Q: How can one small protein suit a site that is greasy on one side and studded with arginines on the other? The target is a polyketide cyclase from Actinomycetes, and the binder is an 84-residue minibinder.
Target sequence: METMTTERVIPAPIDEVFDWLSTTTNYTRSPYALRCRLARPGEGAAYGVGAVRVHTWLIGWFRERITAYEPPHRFEYVVERSLPPSKHELGRLDFTEVEGGTKVVWTSVVEVRLPVGAALMTRLVARPVITRVFGNILAAADADLTRVRQG
Starting binder sequence: LLIFDYYLYLFPFFYSGGPSYADRIAMADLNLQFLYAEYIRKKGSGDDDDDDDDFDDFDLAEEMRGLRAIKERLERKLEEEEAA

A model of the two together, with the target as the first chain:
């Protein structure tokens, strides 16, 4: 299993940053996300615990279930199904107020499913790709949230 | 599934410029192939052979329909970009 961490400081209030990133349909603002939808709402909130999100990204198709929802500081998910197949233990976004805005730390613990070389392929190929995609999603959030402030 | 072809399509992630409309269309096609293969596997199998229970409330045909619509939108945007 490989742990992947991507972070960015977004110059916007923590509630706005959390809301943008927890609302999965926003991810299509990035060209790396083809289709993102809420397949099943969660408890107490649309994207709360038990919510099922379905993502078609350039890197694959993912069905994800929200397992923790603690606005405005954290939410967690697991990937229940992916194509291509993978082993996914944890997806987590952590939000903290910092000088200059909100620090977002996106953590994923994953391994691609291959009969041979799964760990090596995950480390050498999947990890850099996933990190770049997550970074682009965070950059899309930044651009979207700061466009109002700059424009 | 053609795993090596999938990894070849990841090449644009390693240089600047980001994914073009053509890149996104190619990846939509690849995702449709993955979904179609899974749809046929599930429809052709009467047995739970592996992790199929995590799909019991899920409609793969609807996913393919939605992704096909997104691909068509991307194709129109590519045509507009090339005409500009």
């Amino acid at each position: 299993m490989e742990t992947m961490t991507t972070e960015r400081v977004i110059p916007a209030p923590i509630d706005e940053v959390f809301d943008w990133l927890s609302t999965t349909t926003n991810y299509t603002r990035s060209p790396y996300a083809l289709r993102c939808r809420l397949a099943r709402p969660g408890e107490g909130a649309a994207y709360g615990v038990g919510a099922v999100r379905v993502h078609t990204w350039l890197i694959g198709w993912f069905r994800e279930r929200i397992t923790a929802y603690e606005p405005p500081h954290r939410f967690e998910y697991v990937v229940e199904r992916s194509l291509p197949p993978s082993k996914h233990e944890l997806g987590r976004l952590d939000f903290t107020e910092v000088e200059g805005g909100t620090k977002v730390v996106w953590t994923s613990v994953v391994e691609v499913r291959l009969p041979v070389g799964a760990a090596l392929m995950t480390r050498l190929v999947a990890r850099p790709v996933i990190t770049r995609v997550f970074g682009n999603i965070l950059a899309a959030a930044d651009a979207d949230l700061t466009r109002v402030r700059q424009g | 599934l053609l795993i090596f072809d999938y990894y070849l399509y990841l090449f644009p992630f390693f240089y600047s410029g980001g994914p073009s409309y053509a890149d996104r269309i190619a990846m939509a096609d690849l995702n449709l192939q993955f979904l179609y293969a899974e749809y046929i596997r599930k429809k052709g199998s009467g047995d739970d052979d592996d992790d199929d229970d995590d799909f019991d409330d899920f409609d793969l045909a609807e996913e393919m329909r939605g992704l096909r619509a997104i691909k068509e939108r991307l194709e129109r945007k590519l045509e507009e970009e090339e005409a500009a």

A: By matching each side separately. In the starting model, the binder's helix 1 lies along the target's oily helix and loops, around Leu114, Val125 and Val129. Its helix 3 sets acids such as Glu63 against the target's Arg35 and Arg37, and helix 2 spans the middle. Nothing here has been measured in a lab: the structures are predicted, and each effect is called from a prediction model's own score for the interface.

Q: Take a first candidate with four edits: Phe34Tyr + Glu38Ser in helix 2, and Asp54Thr + Phe55Val in helix 3. What happens?

A: It is predicted to leave the complex about as stable as before, so the starting design remains the current lead. Phe34 packs on the target's Leu83 and Pro84, while Tyr34 only grazes Leu83. Ser38 swaps a salt bridge with the target's Arg81 for a hydrogen bond. Val55 loses most of Phe55's contact with Arg63, and position 54 touches nothing steadily. New contacts from the binder's Tyr6 and Tyr7 may offset these losses.

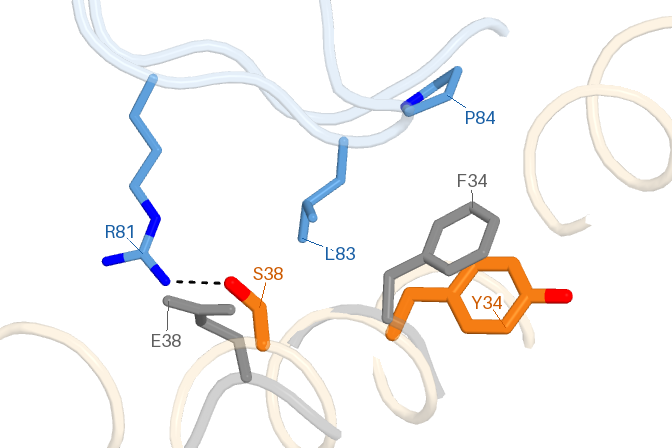
Close-up of the binder edits Phe34Tyr and Glu38Ser near target Arg81, Leu83 and Pro84, with old side chains gray, new ones orange and target residues blue. These views use one predicted model apiece and draw its polar contacts as dashes; the discussion ignores those that don't recur across predictions.

Q: Next, Ile3Glu in helix 1, Asn31Phe in helix 2, and Glu63Leu + Ile70Val in helix 3?

A: Together they are predicted to destabilize the complex strongly, and the lead stands. The model finds no dependable placement for this candidate, so only the old contacts can be read. Ile3 packs on the target's Leu114, Asn31 hydrogen-bonds to the backbone of Trp57, Glu63 bridges Arg35 and Arg37, and Ile70 packs on Arg35. A likely problem is charge put where the site is oily and removed where it is cationic, but the edits can't be separated.

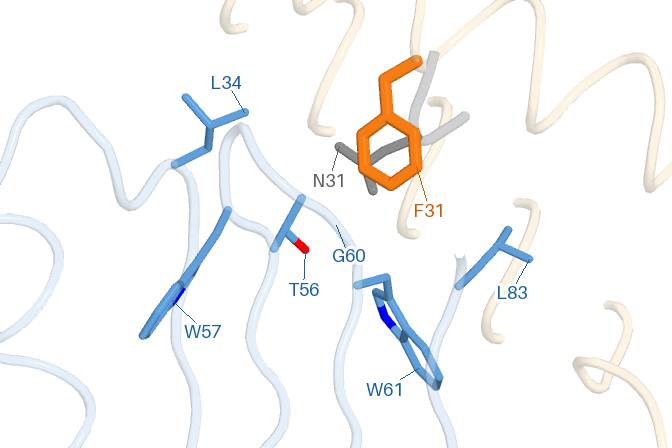
Close-up of the binder edit Asn31Phe with target Leu34, Thr56, Trp57, Gly60, Trp61 and Leu83.

Q: What about a single edit in helix 1, Tyr7Leu?

A: It is predicted to make no real difference, and the lead keeps Tyr7. Tyr7 packs on the target's Met121 and Val125; Leu7 keeps only Met121. Both side chains can sit against an oily surface, which may be why the smaller one costs so little.

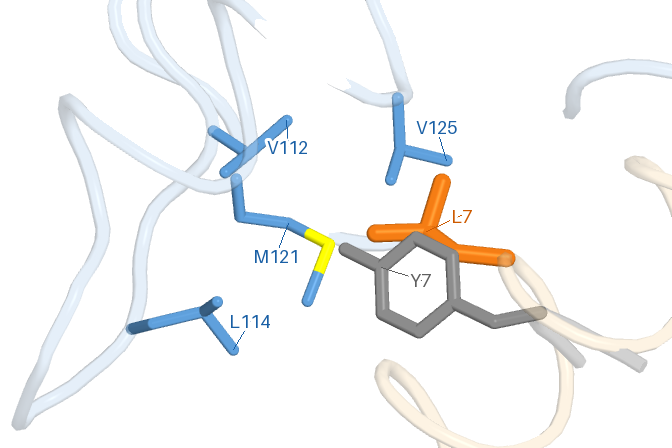
Close-up of the binder edit Tyr7Leu with target Val112, Leu114, Met121 and Val125.

Q: And Glu63Phe alone, in helix 3?

A: This edit is predicted to destabilize the complex strongly, so it is dropped. Glu63 forms salt bridges with the target's Arg35 and Arg37 and a hydrogen bond with Trp61. Phe63 can offer neither, and the model loses confidence in the whole placement. As the only edit, it ties the loss to this position.

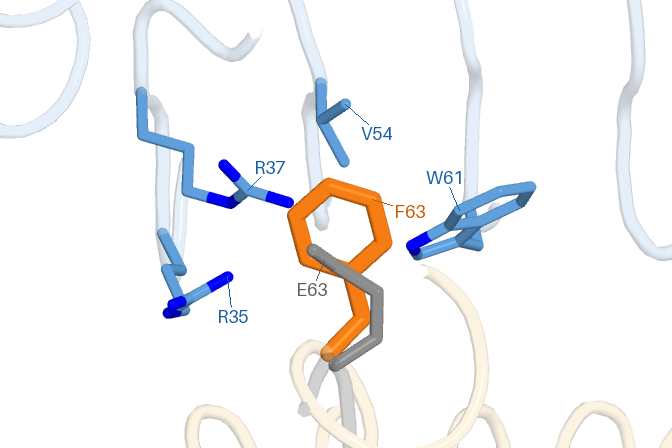
The binder edit Glu63Phe laid onto the earlier design's pose, with target Arg35, Arg37, Val54 and Trp61.

Q: Consider Pro19Met in the loop after helix 1, Phe34Ser + Glu38Arg in helix 2, and Phe58Tyr in helix 3.

A: This candidate is predicted to be strongly destabilizing to the complex, and none of it is kept. Pro19 had packed on the target's Pro31, Tyr32 and Leu58, and Phe58 on Trp61 and Arg63. Glu38 had bridged Arg81, so Arg38 would set like charge against like. That is a plausible contributor, but with no reliable pose the blame can't be assigned.

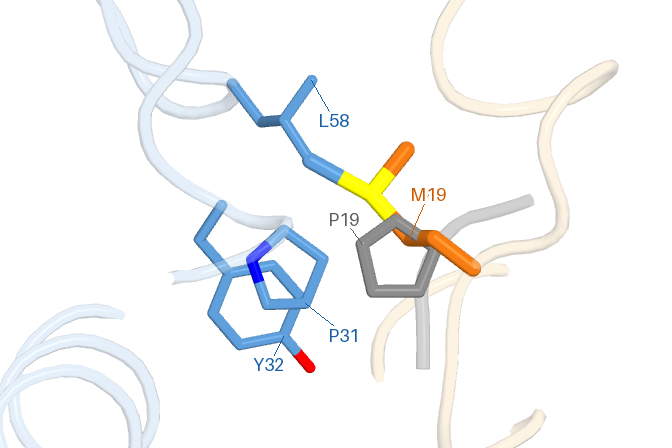
Close-up of the binder edit Pro19Met with target Pro31, Tyr32 and Leu58.

Q: Then Phe14Ile in helix 1, Asn31Gln in helix 2, and Glu62Asp + Glu63Arg in helix 3?

A: The set is predicted to destabilize the complex, though less drastically, and the lead is unchanged. Phe14 had packed on the target's Val129, and Glu62 had only brushed Arg35. Arg63 would replace an acid that bridges Arg35 and Arg37 with a third positive charge, a probable source of repulsion. No trustworthy pose shows what the other three edits do.

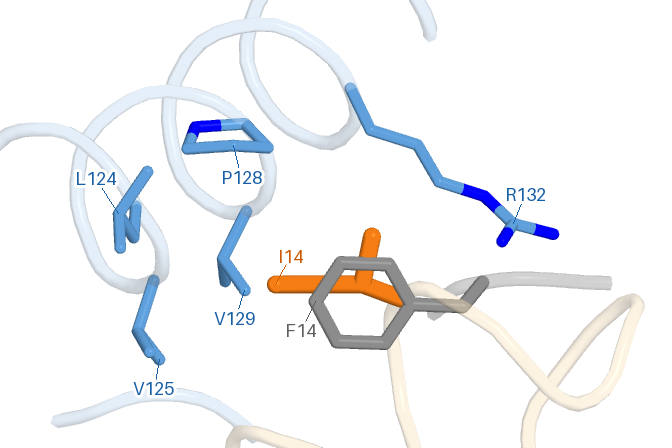
Close-up of the binder edit Phe14Ile with target Leu124, Val125, Pro128, Val129 and Arg132.

Q: Now Ala28Glu in helix 2, Asp51Asn + Asp52Glu in the following loop, and Asp54Pro at the start of helix 3?

A: They are predicted to destabilize the complex strongly, so all four are discarded. The old contacts hardly explain it: Ala28 only brushes the target's Leu34, and the other three touch nothing steadily. Proline can disturb a helix, so Pro54 may harm the binder's own fold, but that remains a guess.

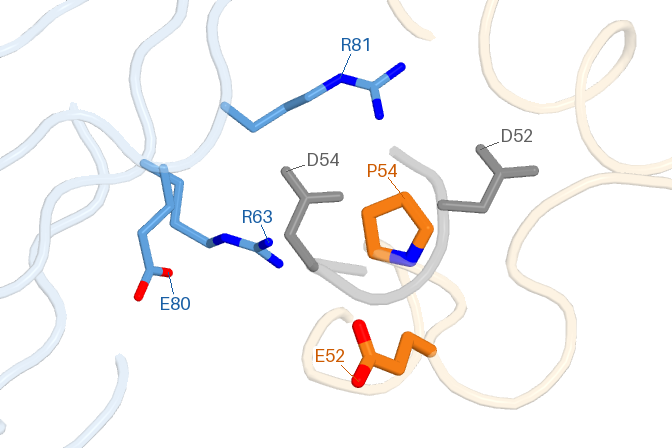
The binder edits Asp52Glu and Asp54Pro laid onto the earlier design's pose, with target Arg63, Glu80 and Arg81.

Q: Try Phe34Asn alone, in helix 2.

A: Phe34Asn is predicted to stabilize the complex, and it joins the current lead. Locally this looks like a loss, since Phe34 packs on the target's Leu83 and Pro84 while Asn34 only grazes Leu83. Elsewhere, though, Ile3 gains Val112, and Tyr7 gains Ala126 and Val129. Perhaps the smaller side chain lets helix 1 settle closer, though the contacts don't prove it.

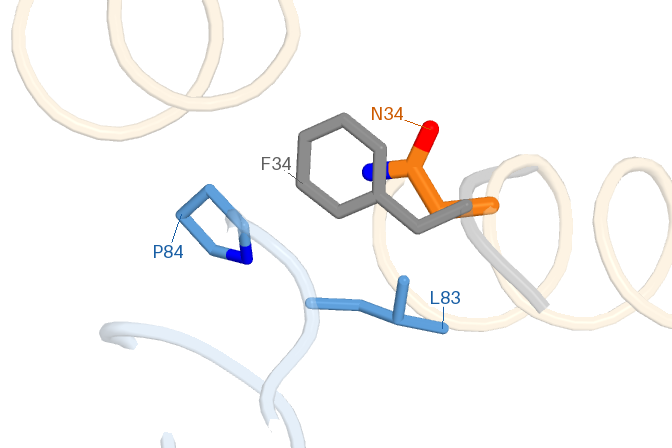
Close-up of the binder edit Phe34Asn with target Leu83 and Pro84.

Q: On that lead, Leu2Glu + Phe14Pro in helix 1, Gly17Gln in the loop, and Phe58Leu in helix 3?

A: The complex is predicted to be about as stable as before, and the lead doesn't change. Glu2 and Pro14 lose most of their predecessors' contacts, including those of Phe14 with the target's Tyr32, Val129 and Val133. Leu58 keeps Trp61 and Arg63 but gives up Val54. Tyr7 and Leu10 pick up other oily contacts, which may balance the account.

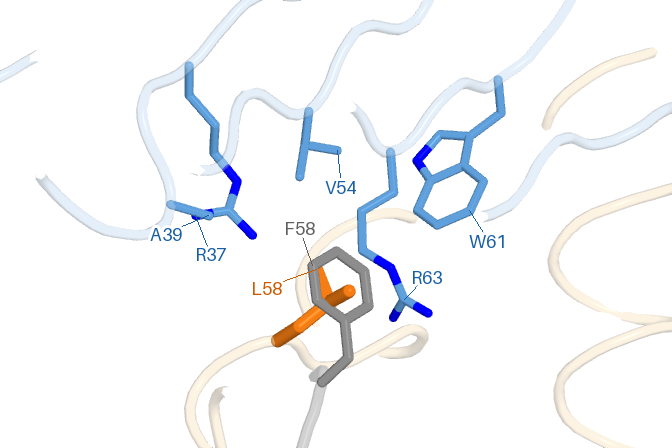
Close-up of the binder edit Phe58Leu with target Arg37, Ala39, Val54, Trp61 and Arg63.

Q: What of Phe13Val in helix 1 with Phe55Glu + Asp56Val + Glu63Asp in helix 3?

A: This candidate is predicted to stabilize the complex, and all four edits enter the lead. Glu55 exchanges Phe55's packing for a salt bridge with the target's Arg63, and Val56 newly packs on Arg63 and Arg81. Asp63 keeps both salt bridges and the Trp61 hydrogen bond, while the unedited Asp59 now pairs with Arg37 and Arg63. Better charge pairing is a reasonable explanation, but no single edit can claim the gain.

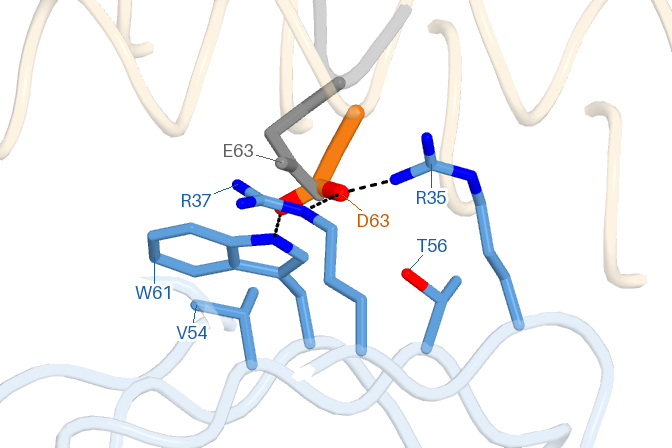
Close-up of the binder edit Glu63Asp with target Arg35, Arg37, Val54, Thr56 and Trp61.

Q: Next come Tyr6Arg + Phe11Tyr in helix 1, Glu38Ile in helix 2 and Ile70Phe in helix 3.

A: Together they are predicted to destabilize the complex, so the lead stays put. Arg6 and Tyr11 each gain a hydrogen bond to the target's backbone, at Leu58 and Val125. Ile38, however, still packs on Leu83 but can't keep Glu38's salt bridge with Arg81, and Phe70 moves from Arg35 to Leu34. The lost charge pair may outweigh the new bonds.

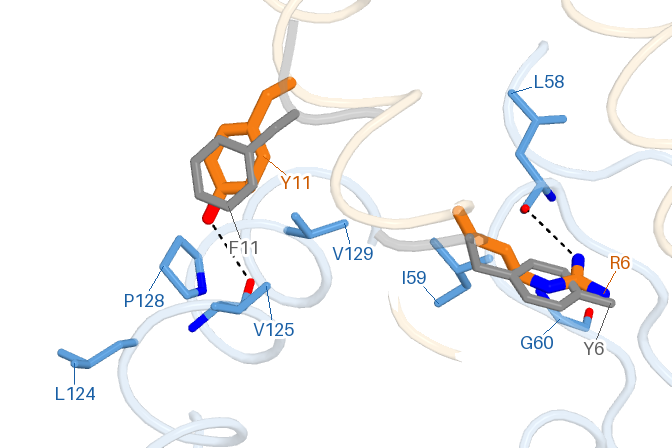
Close-up of the binder edits Tyr6Arg and Phe11Tyr with target Leu58, Ile59, Gly60, Leu124, Val125, Pro128 and Val129.

Q: And Val13Leu + Phe14Leu in helix 1 with Asn31Leu + Asn34Trp in helix 2?

A: This set is predicted to be destabilizing to the complex, and it is not adopted. Leu14 keeps most of Phe14's contacts, and Trp34 packs on the target's Leu83 and Pro84. Leu31, by contrast, loses Thr56 and the hydrogen bond to Trp57's backbone. That unmet polar group is a possible cause, though the four edits arrive together.

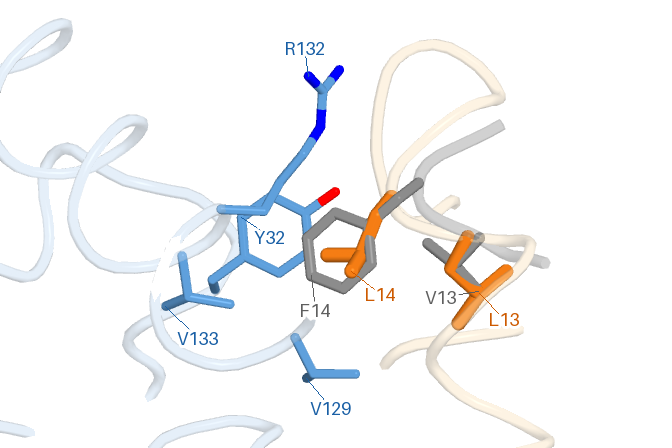
Close-up of the binder edits Val13Leu and Phe14Leu with target Tyr32, Val129, Arg132 and Val133.

Q: Does Leu35Ile alone, in helix 2, matter?

A: It is predicted to have next to no effect, and the lead retains Leu35. Either residue packs on the target's Trp61. The two are equally oily and the same size, which fits the result.

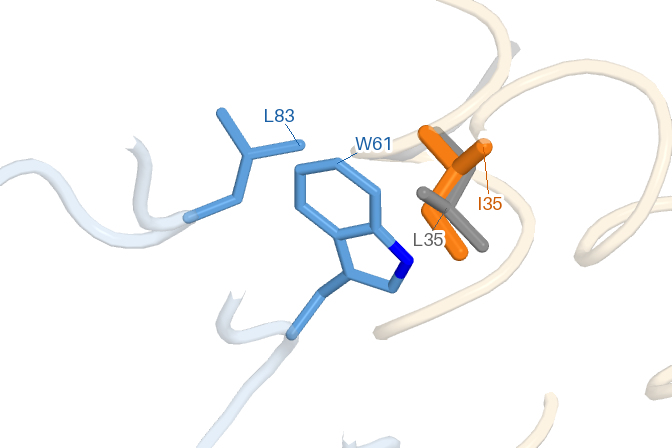
Close-up of the binder edit Leu35Ile with target Trp61 and Leu83.

Q: Combine Phe14Leu in helix 1, Ser16Gly in the loop, Leu35Ile in helix 2 and Glu62Asp in helix 3.

A: The combination is predicted to stabilize the complex, and it becomes the current lead. Leu14 gives up the target's Val133 but gains a backbone hydrogen bond to Arg132. Asp62 bridges Arg37 as well as Arg35, where Glu62 bridged only Arg35. Gly16 touches nothing, and Ile35 packs as Leu35 did. The extra charge pairing may help, but the gain belongs to the set.

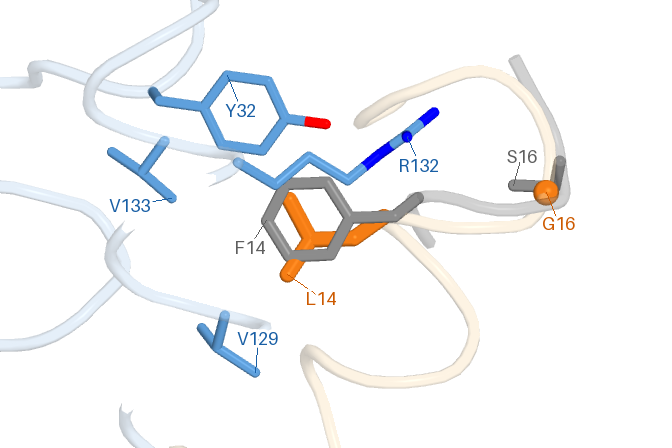
Close-up of the binder edits Phe14Leu and Ser16Gly with target Tyr32, Val129, Arg132 and Val133.

Q: What does Leu67Ala do in helix 3?

A: On its own it is predicted to destabilize the complex strongly, so Leu67 stays. Leu67 packs on the target's Leu34 and Thr56, whereas Ala67 reaches nothing steadily. The simplest reading is that alanine is too small to fill the space.

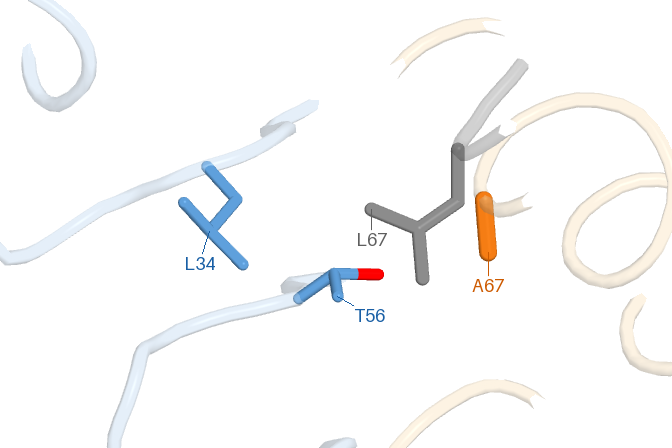
Close-up of the binder edit Leu67Ala with target Leu34 and Thr56.

Q: Then Tyr15Val in helix 1, Asn34Leu in helix 2, and Asp59Glu + Asp62Arg in helix 3?

A: They are predicted to destabilize the complex strongly, and the lead is untouched. Val15 loses the target's Arg132, while Leu34 regains Leu83 and Pro84. Glu59 keeps Arg63 but drops Arg37. Arg62 now sits beside Arg35 and Arg37, where Asp62 had bridged both, so repulsion is a likely part of the loss.

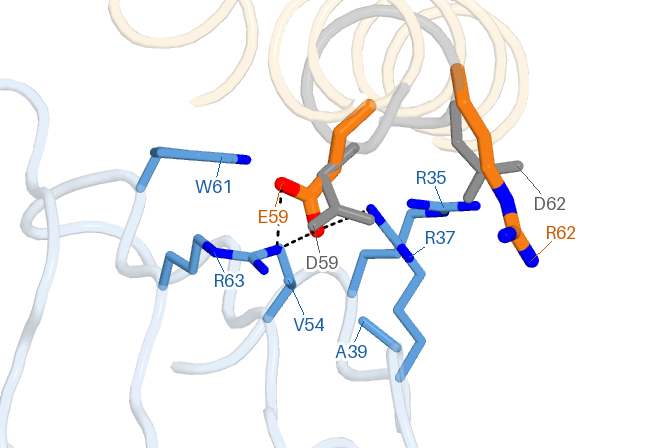
Close-up of the binder edits Asp59Glu and Asp62Arg with target Arg35, Arg37, Ala39, Val54, Trp61 and Arg63.

Q: How about Leu14Ile in helix 1, Arg41Phe in helix 2, and Asp63Ser + Ile70Ala in helix 3?

A: The predicted stability of the complex hardly moves, so the lead is kept. Ile14 reproduces Leu14's contacts. Phe41 removes a positive charge near the target's Arg81. Ser63 loses both salt bridges but keeps the hydrogen bond to Trp61, and Ala70 loses Arg35. Relief at position 41 may compensate for losses in helix 3.

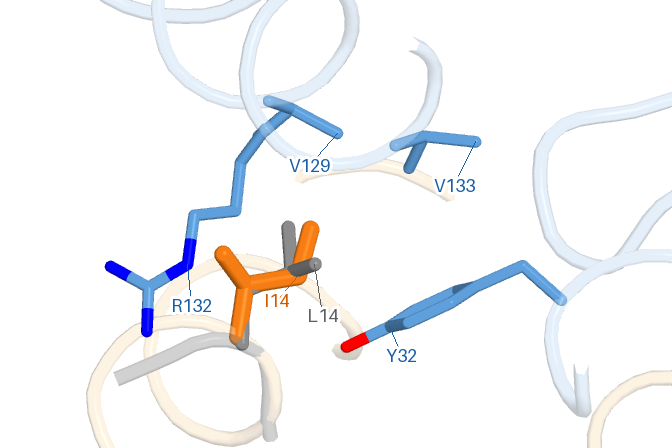
Close-up of the binder edit Leu14Ile with target Tyr32, Val129, Arg132 and Val133.

Q: And Ala28Thr, in helix 2?

A: This edit is predicted to be neutral for the complex, and Ala28 remains. Both residues merely brush the target's Leu34, so there is little contact here to win or lose.

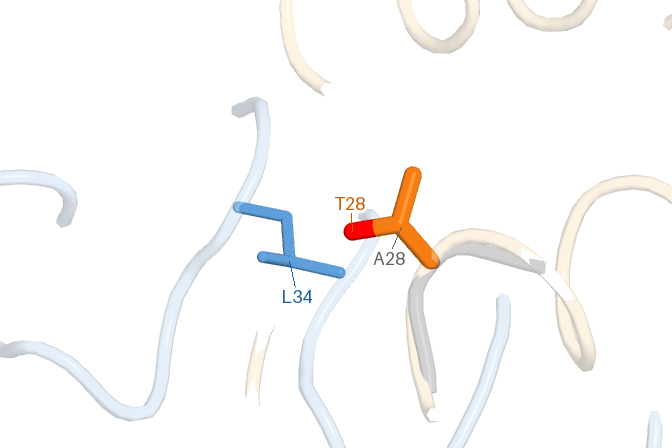
Close-up of the binder edit Ala28Thr with target Leu34.

Q: Which design comes out best overall?

A: The one that combined Phe14Leu, Ser16Gly, Leu35Ile and Glu62Asp, on top of the earlier Phe34Asn, Phe13Val, Phe55Glu, Asp56Val and Glu63Asp. Its complex is predicted to be far more stable than the starting one.
Best design: LLIFDYYLYLFPVLYGGGPSYADRIAMADLNLQNIYAEYIRKKGSGDDDDDDDDEVDFDLADDMRGLRAIKERLERKLEEEEAA

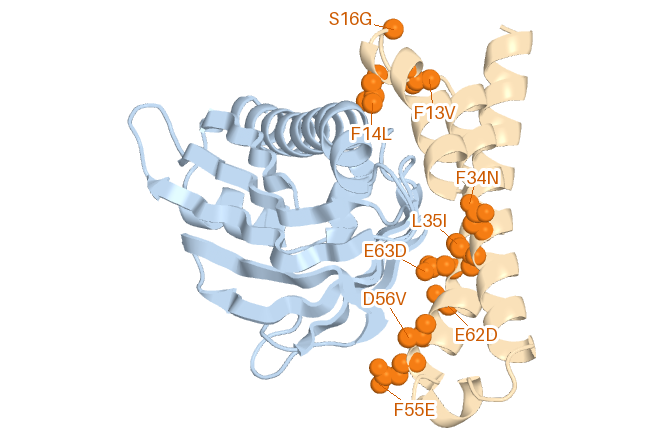
The whole final complex, with the target pale blue, the binder pale orange and the side chains that differ from the start shown as orange spheres.

Q: So what does this target want from a binder?

A: The predictions favor acids in helix 3 facing the target's arginines. Position 63 is the clearest: phenylalanine alone is strongly destabilizing, aspartate works within a better set, and serine is tolerated in one mixed candidate. Acids at 55, 59 and 62 look useful too, though they were only edited in company. Avoid adding positive charge at 62 or 63.

Position 67 needs an oily side chain larger than alanine. Helix 1 should stay mostly oily where it meets the target's helix, yet it is forgiving: Tyr7 can become leucine, and position 14 accepts leucine or isoleucine in some sets. In helix 2, Asn31 is worth keeping, as every set that replaces it does worse, and so is an acid at 38, with less certainty. Asparagine at 34 beats phenylalanine in a direct comparison, so more greasy contact isn't always better. Whether any of these designs truly binds is still unknown.